Client: The target is a GntR family transcriptional regulator from Actinomycetes.

Target sequence: MIEEARSEAPLGQFLFDRLRAHIIEGAYPPGSRVPIEALKVEFGVSKQPIMEALHRLATIGLVEIEPRSGCRVRTYALQEARDFFTVFASFEGEIAAAAALRHDAEHVHQLDEALALLHEVEHTADTDDRGREYFLQNARFHGVIHAMSRSPLVADLSRRMWYLSDFLMYGYAGADMIATAVSGRNHDHDVIRTAIVDRNDVVAKAAMEQHIRSITGLFS

Starting minibinder: MDDDEEEDEEEEEMLQMQIEILMEQQEILEQLLRLLERAIRSSDSGGGSGRDNGESNRRIAELVRQLLARVERRRARAERELERAQRRRRRRR

Modelled complex:
């Protein structure tokens, strides 16, 4: 499965996904340098495709390019993270409202399928695996909602913001807190799903806003 | 070619990349601001509860404008650094 994806996917997207995972999962902690020479060896590639992936990561705010000194994983003060989640909650709330009004039966099927996978994460025994699986299945769930909004520009912006959200959530909450929180976050997902399927845009917006805003509660 | 000339070329490439990243971030923030402004207009025509949403969206739009101004200042700084690096490189020839 991984080997087939690697041979079929463009090199740039593969490196982006792998570097993002290293950064979000803490292999390259906030403030540390990205080890470009080691990555060349690990992936058997030249510097250029790595720099292209780092360009994309810098655009979404996970790394910073430093002239003459290379690339470093970004750090954010706690207040900066809280400001981000204020904006993000409002943005995702509007997306959920649009999704409630615009979805079709295939979307509902996909949403229920993604939600079932999210609930299965609660049963993963290893806490590191549970946290990793949560981020993967959470991205699927919210990705269906983005598709339900029927706005490709909005969906692309939201995907970029979710990468930063995952980075901040892991960085401030840590793997153990995320793994513990899965059940409560799935309760939120159930509420959001019901509001969207029932075409209740007001409740969908409010439920999504609260769900996103509550992420900073995990930091403490 | 000497080590100083190679280092100057690499610095220019990294500054050009930094400027492009900042321009892309600027575009993203401008797109977000346009979406917020549309939501504010929709809330203003929607009545009472829409008025509360409009005020929240105005506060959030102000945060986005502050981020945009910061990105614009960083871009201007990087552009000046690129000009200085280019002048240094020309003088070494």
């Amino acid at each position: 499965m991984i080997e087939e994806a690697r041979s079929e996917a463009p090199l740039g997207q593969f490196l982006f996904d792998r570097l993002r995972a290293h950064i979000i999962e803490g292999a390259y902690p906030p403030g540390s340098r990205v080890p470009i020479e080691a990555l060349k060896v690990e992936f058997g590639v030249s510097k250029q495709p790595i720099m292209e992936a780092l360009h994309r990561l810098a655009t979404i705010g996970l790394v910073e390019i430093e002239p003459r000194s290379g690339c470093r994983v970004r750090t954010y003060a706690l207040q900066e993270a809280r400001d981000f989640f204020t904006v993000f909650a409002s943005f995702e709330g509007e997306i959920a409202a649009a999704a409630a009004l615009r979805h079709d039966a295939e979307h509902v099927h996909q949403l229920d399928e993604a939600l079932a996978l999210l609930h299965e994460v609660e049963h993963t025994a290893d806490t590191d695996d549970r946290g990793r699986e949560y981020f993967l299945q959470n991205a699927r769930f919210h990705g269906v909602i983005h598709a339900m909004s029927r706005s490709p520009l909005v969906a692309d912006l939201s995907r970029r913001m979710w990468y930063l959200s995952d980075f901040l959530m892991y960085g401030y909450a840590g793997a153990d807190m995320i793994a513990t929180a899965v059940s409560g976050r799935n309760h939120d997902h159930d509420v959001i799903r019901t509001a969207i399927v029932d075409r209740n845009d007001v409740v969908a917006k409010a439920a999504m806003e609260q769900h996103i805003r509550s992420i900073t509660g995990l930091f403490s | 070619m000497d080590d100083d000339e190679e280092e100057d070329e690499e610095e220019e490439e990294m500054l050009q990349m930094q400027i492009e990243i900042l321009m892309e971030q600027q575009e993203i923030l401008e797109q977000l601001l346009r979406l917020l402004e549309r939501a504010i207009r929709s809330s203003d025509s929607g009545g009472g509860s829409g008025r509360d949403n409009g005020e929240s969206n105005r506060r959030i739009a102000e945060l986005v404008r502050q981020l945009l101004a910061r990105v614009e200042r960083r871009r201007a700084r990087a552009e000046r650094e690129l000009e200085r690096a280019q002048r240094r490189r020309r003088r070494r020839r």

Consultant: All structures and effects on binding discussed here are a model's predictions, not measurements.

Client: If the binder acquires p.Leu32Met in its first helix, which way would predicted binding move?

Consultant: Upward, most likely. Leu32 rests against target Phe91. Methionine keeps that contact and also reaches target Met161, while binder Gln31 gains target Leu157. A longer, flexible side chain seems to fill this hydrophobic patch better. This variant becomes the parent sequence.

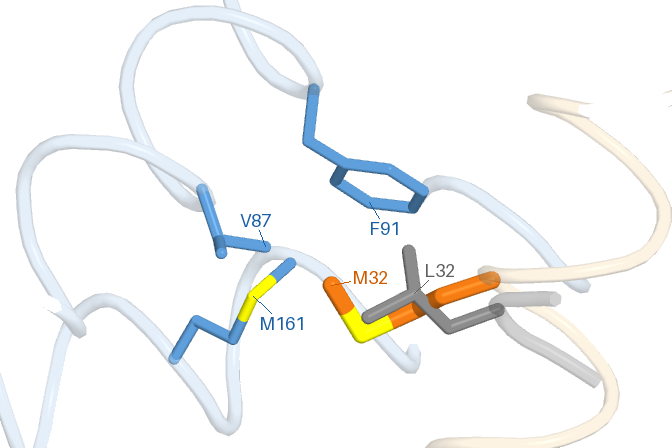
p.Leu32Met, with the old side chain gray, the new one orange, and target Val87, Phe91 and Met161 blue. Dashes in these pictures mark polar contacts in a single prediction; the text goes by what most predictions agree on, which may be fewer bonds.

Client: Would a variant with p.Glu20Asp and p.Glu24Ala, both in the first helix, be expected to bind less well than the parent sequence?

Consultant: Yes, far less well in the prediction. Position 20 only grazes target His55 with either residue. Glu24, however, hydrogen-bonds to target His55 and Thr59, which alanine cannot do. That loss is the likelier cause, though the changes come together.

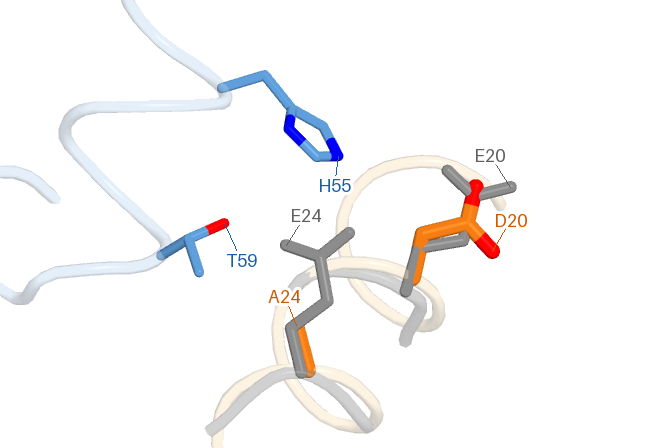
p.Glu24Ala and p.Glu20Asp beside target His55 and Thr59.

Client: Would p.Glu11Lys in the first helix, with p.Arg70Glu in the second, be expected to raise or lower binding?

Consultant: Lower it sharply, most likely. Binder Glu11 forms a salt bridge with target Arg68, and binder Arg70 with target Glu80. Each reversal would bring like charges together. The model cannot place this variant reliably, and either change could be responsible.

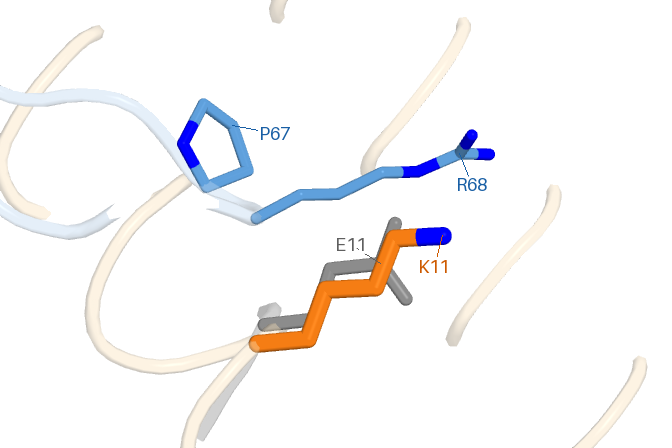
p.Glu11Lys near target Pro67 and Arg68.

Client: Is predicted binding preserved, improved or reduced following p.Ile28Met in the first helix and p.Arg74Val in the second?

Consultant: Greatly reduced, the model suggests. Ile28 lies against target Leu157 and Arg160; methionine keeps only Leu157. Binder Arg74 pairs with target Glu64, despite the target's own Arg74 nearby, whereas valine finds no lasting partner. Binder Ile60 and Leu63 also lose target Ser90 and Thr86, respectively. The two changes' effects cannot be separated.

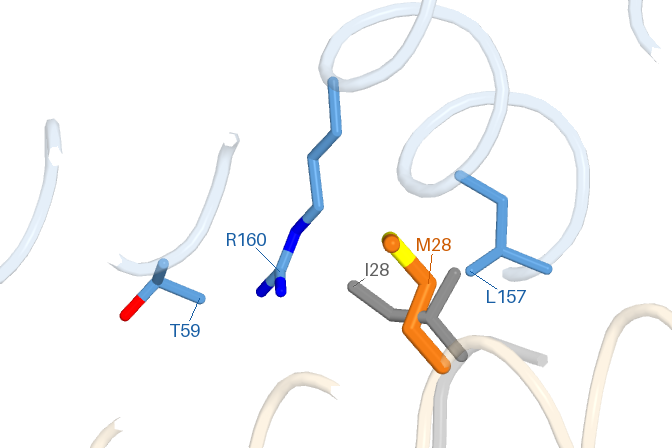
p.Ile28Met among target Thr59, Leu157 and Arg160.

Client: If we introduce p.Ile21Met in the first helix together with p.Arg70Glu, should we expect improvement?

Consultant: No, expect a steep decline. Ile21 nestles among target His55, Ala58 and Ile65, where its compact, branched shape may matter. But the salt bridge to target Glu80 is also removed, so methionine cannot be singled out. No dependable binding arrangement emerges.

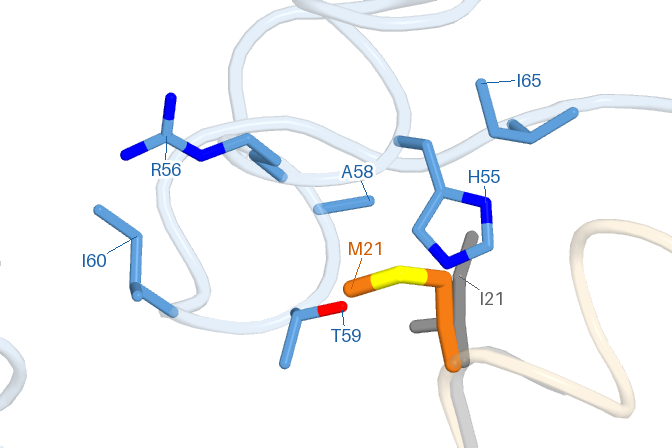
p.Ile21Met overlaid on the parent sequence's pose, near target His55, Ala58, Thr59 and Ile65.

Client: Suppose the parent sequence acquires p.Leu35Ile in the first helix and p.Leu63Val in the second. Where does modelled binding go?

Consultant: Probably nowhere. Position 35 keeps target Phe91 but gives up Val154, and position 63 keeps target Asp83 and Val87 but gives up Thr86. Both remain hydrophobic, which may be enough. The parent sequence stays as it is.

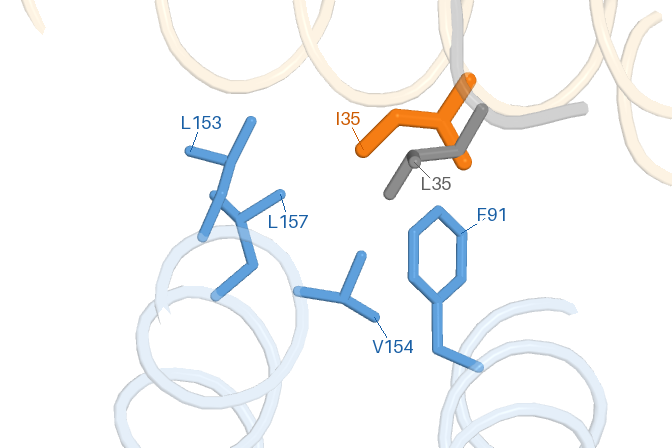
p.Leu35Ile beside target Phe91, Leu153, Val154 and Leu157.

Client: Would p.Met32Trp be expected to bind less well than the parent sequence?

Consultant: Yes, it is predicted to bind much less well. Tryptophan retains target Met161 but loses Phe91, and a salt bridge gained between binder Glu10 and target Lys47 does not compensate. The rigid ring presumably cannot settle where methionine bends to fit.

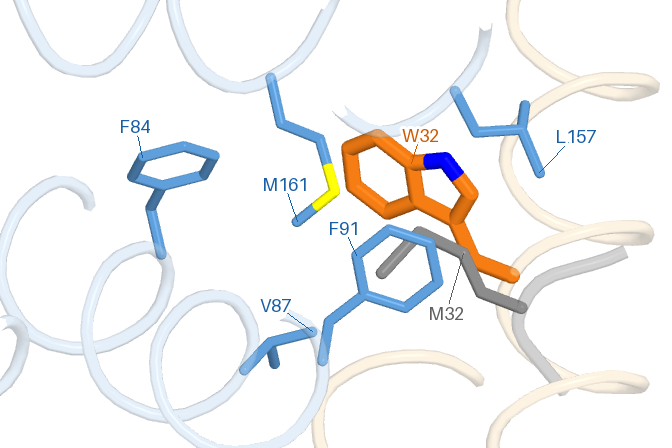
p.Met32Trp among target Phe84, Val87, Phe91, Leu157 and Met161.

Client: Would p.Ile21Gln with p.Met32Tyr be expected to raise or lower binding?

Consultant: Lower it considerably, most likely, and the binder's placement becomes uncertain. Glutamine puts a polar amide where isoleucine meets target His55, Ala58 and Ile65. Tyrosine brings another stiff ring to the patch at target Phe91 and Met161. Either could disturb the fit.

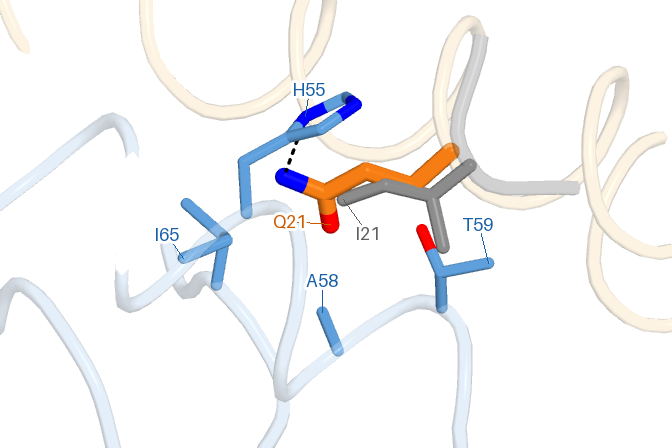
p.Ile21Gln near target His55, Ala58, Thr59 and Ile65.

Client: Is computed binding preserved, improved or reduced after p.Gln18Ala in the first helix?

Consultant: Greatly reduced in the prediction, with no trustworthy pose. Gln18 only brushes target Ile65 and Pro67, so the contacts hardly explain so large an effect. Alanine may leave too much empty space there.

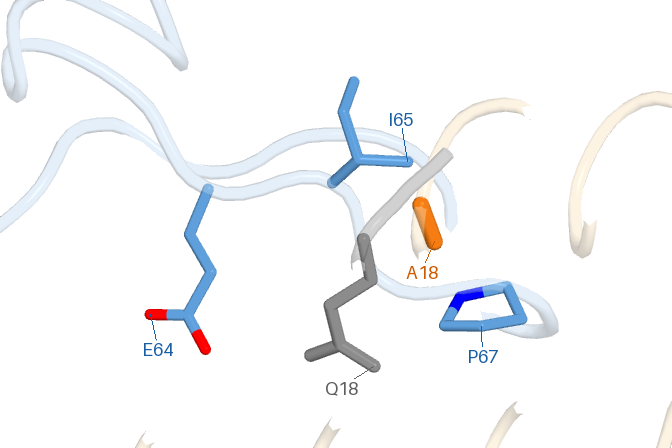
p.Gln18Ala beside target Glu64, Ile65 and Pro67.

Client: With p.Glu7Asp in the first helix and p.Arg74Leu in the second, should we expect the binder to improve?

Consultant: No, expect a large decline. Binder Glu7 pairs with target Arg68, and binder Arg74 with target Glu64; neither replacement holds a contact. Aspartate is probably too short, and leucine has no charge. Binder Glu24 also loses its hydrogen bond to target His55. Neither change can be blamed alone.

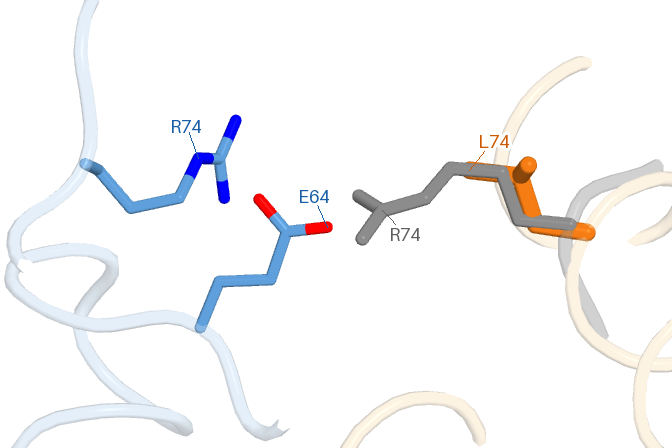
p.Arg74Leu on the binder, near target Glu64 and the target's own Arg74.

Client: If the parent sequence acquires p.Leu35Tyr, which direction would predicted binding take?

Consultant: It probably stays flat. Tyrosine keeps leucine's contacts with target Phe91 and Val154 and adds Glu94. This position seems to have room for a ring without profiting from it, so leucine stays.

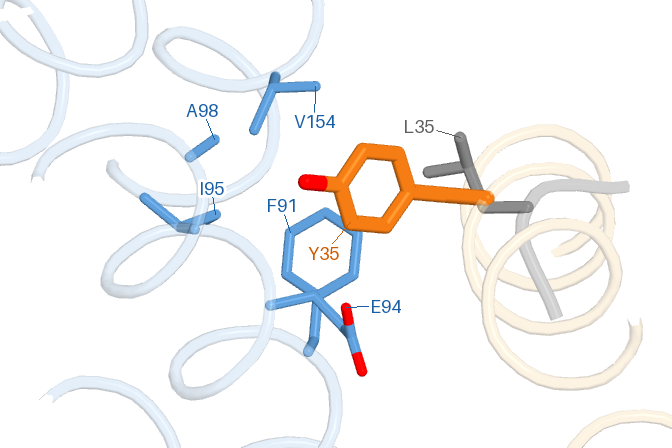
p.Leu35Tyr among target Phe91, Glu94, Ile95, Ala98 and Val154.

Client: Would a variant with p.Glu11Phe and p.Ile21Lys be expected to bind less well?

Consultant: Yes, far less well by prediction, and the model settles on no clear pose. Phenylalanine cannot reproduce the salt bridge to target Arg68, while lysine brings a charge to the largely nonpolar spot at target Ala58 and Ile65. Both are plausible causes.

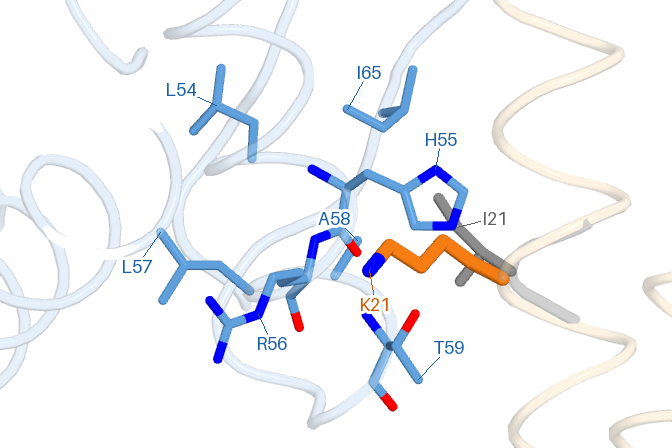
p.Ile21Lys overlaid on the parent sequence's pose, near target His55, Ala58, Thr59 and Ile65.

Client: Is p.Gln31Glu in the first helix predicted to raise or lower binding?

Consultant: Most likely lower it a great deal. Both side chains lie against target Leu157, but a charge beside that hydrophobic surface may be costly to shield from water. Binder Gln25 also loses its hydrogen bond to the backbone of target Thr59, and binder Leu63 loses target Thr86.

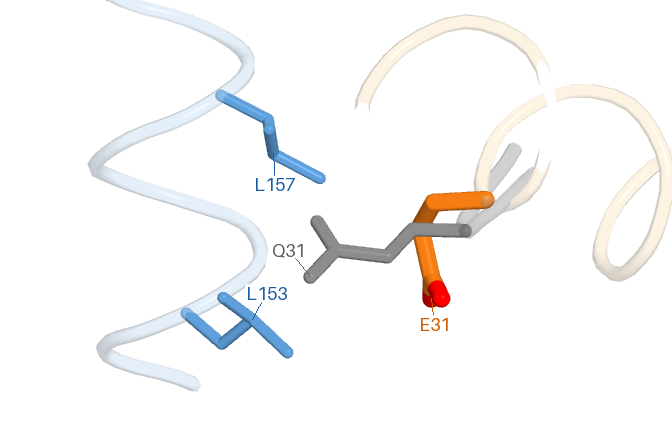
p.Gln31Glu beside target Leu153 and Leu157.

Client: Is modelled binding preserved, improved or reduced following p.Glu24Gln?

Consultant: Predicted binding is much reduced, and the complex is no longer reliably modelled. Glutamate can accept hydrogen bonds from target His55 and Thr59 through its two charged oxygens. Glutamine is similar in size but neutral, and swaps one acceptor for a donor, so the carboxylate itself appears to matter.

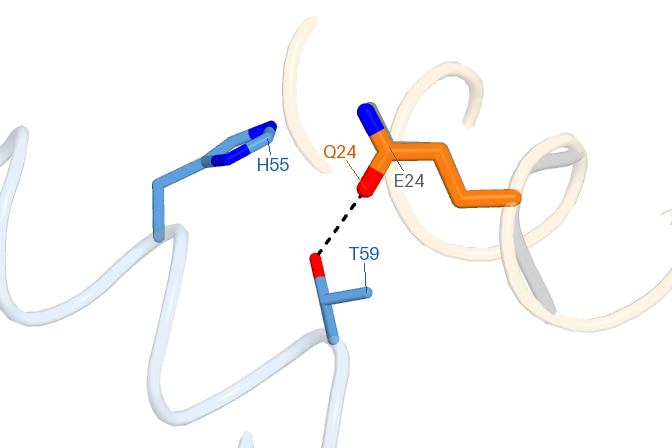
p.Glu24Gln next to target His55 and Thr59.

Client: If we introduce p.Ile60Trp in the second helix, should we expect better binding?

Consultant: No, expect a severe decline. Ile60 sits against Val87 and Ser90 on a target helix. The variant has no convincing pose, perhaps because tryptophan is too bulky to let the helices meet.

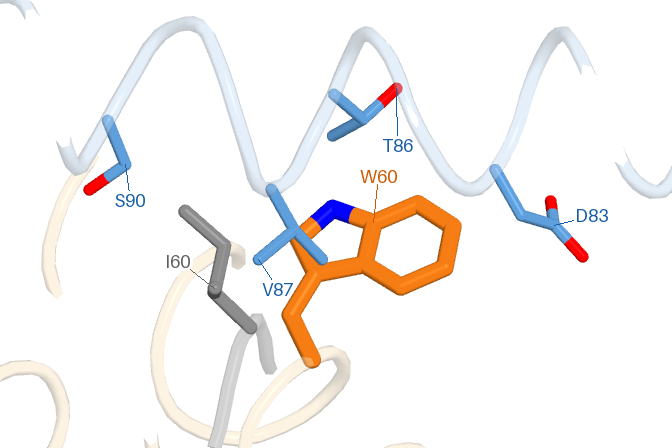
p.Ile60Trp near target Asp83, Thr86, Val87 and Ser90.

Client: Suppose we add p.Met14Trp in the first helix and p.Leu67Trp in the second. Which way would predicted binding move?

Consultant: Upward, most likely. Trp14 keeps methionine's contacts with target Met51, Ile65 and Pro67 and adds Gly70. Leu67 has no consistent partner, whereas Trp67 reaches target Asp83, Phe84 and Val87. Binder Met32 gains target Leu157, though binder Leu35 loses target Phe91. The rings seem to cover unused surface, but their separate contributions are unknown. This variant becomes the parent sequence.

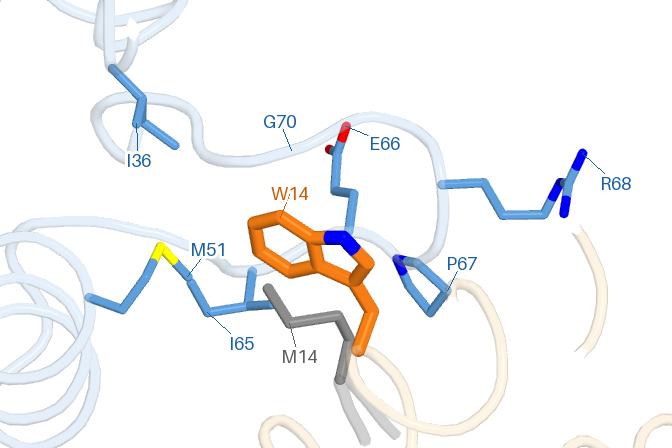
p.Met14Trp near target Met51, Ile65, Pro67 and Gly70.

Client: Is p.Leu63Asn predicted to bind less well than this parent sequence?

Consultant: Yes, the model expects far weaker binding. Leucine covers target Asp83, Thr86 and Val87, while asparagine merely skims Asp83 and Val87. Among other shifts, binder Met32 loses target Leu157 and binder Asn53 loses its hydrogen bond to target Lys205; gains at binder Met17 and Leu35 do not compensate. Since the earlier variant with valine holds up, hydrophobic character probably matters more here than length.

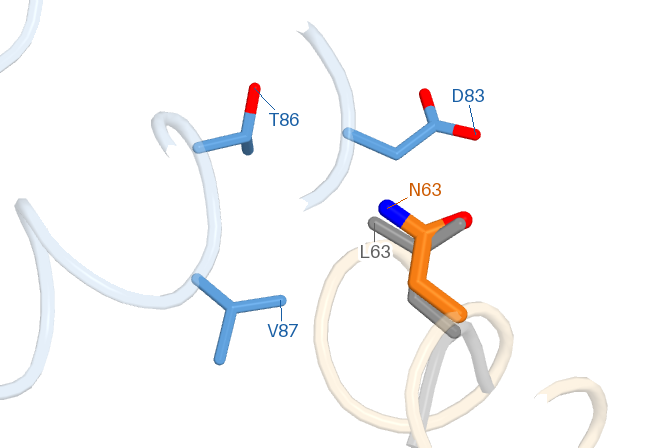
p.Leu63Asn beside target Asp83, Thr86 and Val87.

Client: Would p.Gln18Leu be expected to raise or lower binding?

Consultant: Neither; it likely stays about the same. In this parent sequence, Gln18 hydrogen-bonds to the backbone of target Ile65 and touches Pro67. Leucine trades that bond for nonpolar contact with both, while binder Met17 shifts from target Ile65 to Leu54 and His55. Given the alanine result, filling the space may matter more than the hydrogen bond. Glutamine stays.

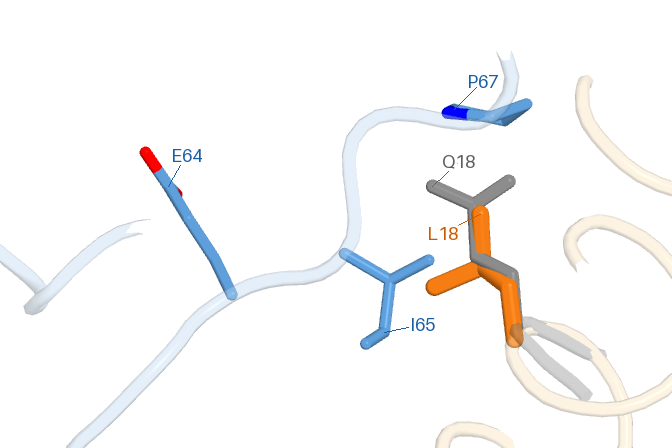
p.Gln18Leu beside target Glu64, Ile65 and Pro67.

Client: Which design comes out best overall?

Consultant: The one carrying p.Met14Trp, p.Leu32Met and p.Leu67Trp. It is predicted to bind far better than the starting design, with a confidently modelled interface.

Final sequence: MDDDEEEDEEEEEWLQMQIEILMEQQEILEQMLRLLERAIRSSDSGGGSGRDNGESNRRIAELVRQWLARVERRRARAERELERAQRRRRRRR

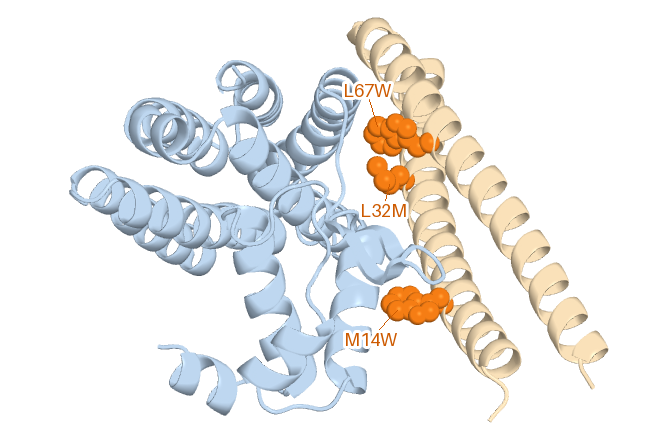
The final complex, with the target pale blue, the binder pale orange and the side chains that differ from the start as orange spheres.

Client: What does this target want from a binder?

Consultant: The predictions favor hydrophobic side chains sized to each site. On the first helix, that means flexible Met32 against target Phe91, Leu157 and Met161. On the second, it means compact Ile60 and a nonpolar residue at 63 against target Val87. Tryptophans at binder positions 14 and 67 are favored as a pair. Position 18 seems to need more bulk than alanine, while 35 accepts several hydrophobic shapes.

Among polar contacts, they favor the binder's Glu24 carboxylate facing target His55 and Thr59. Binder Ile21, Ile28 and the charged residues Glu7, Glu11, Arg70 and Arg74, which face target Arg68, Glu80 and Glu64, also look worth keeping, although each is changed only in combination.

They disfavor tryptophan at binder positions 32 and 60, a negative charge at 31, a neutral residue at 24, asparagine at 63, and charge reversals across the salt bridges.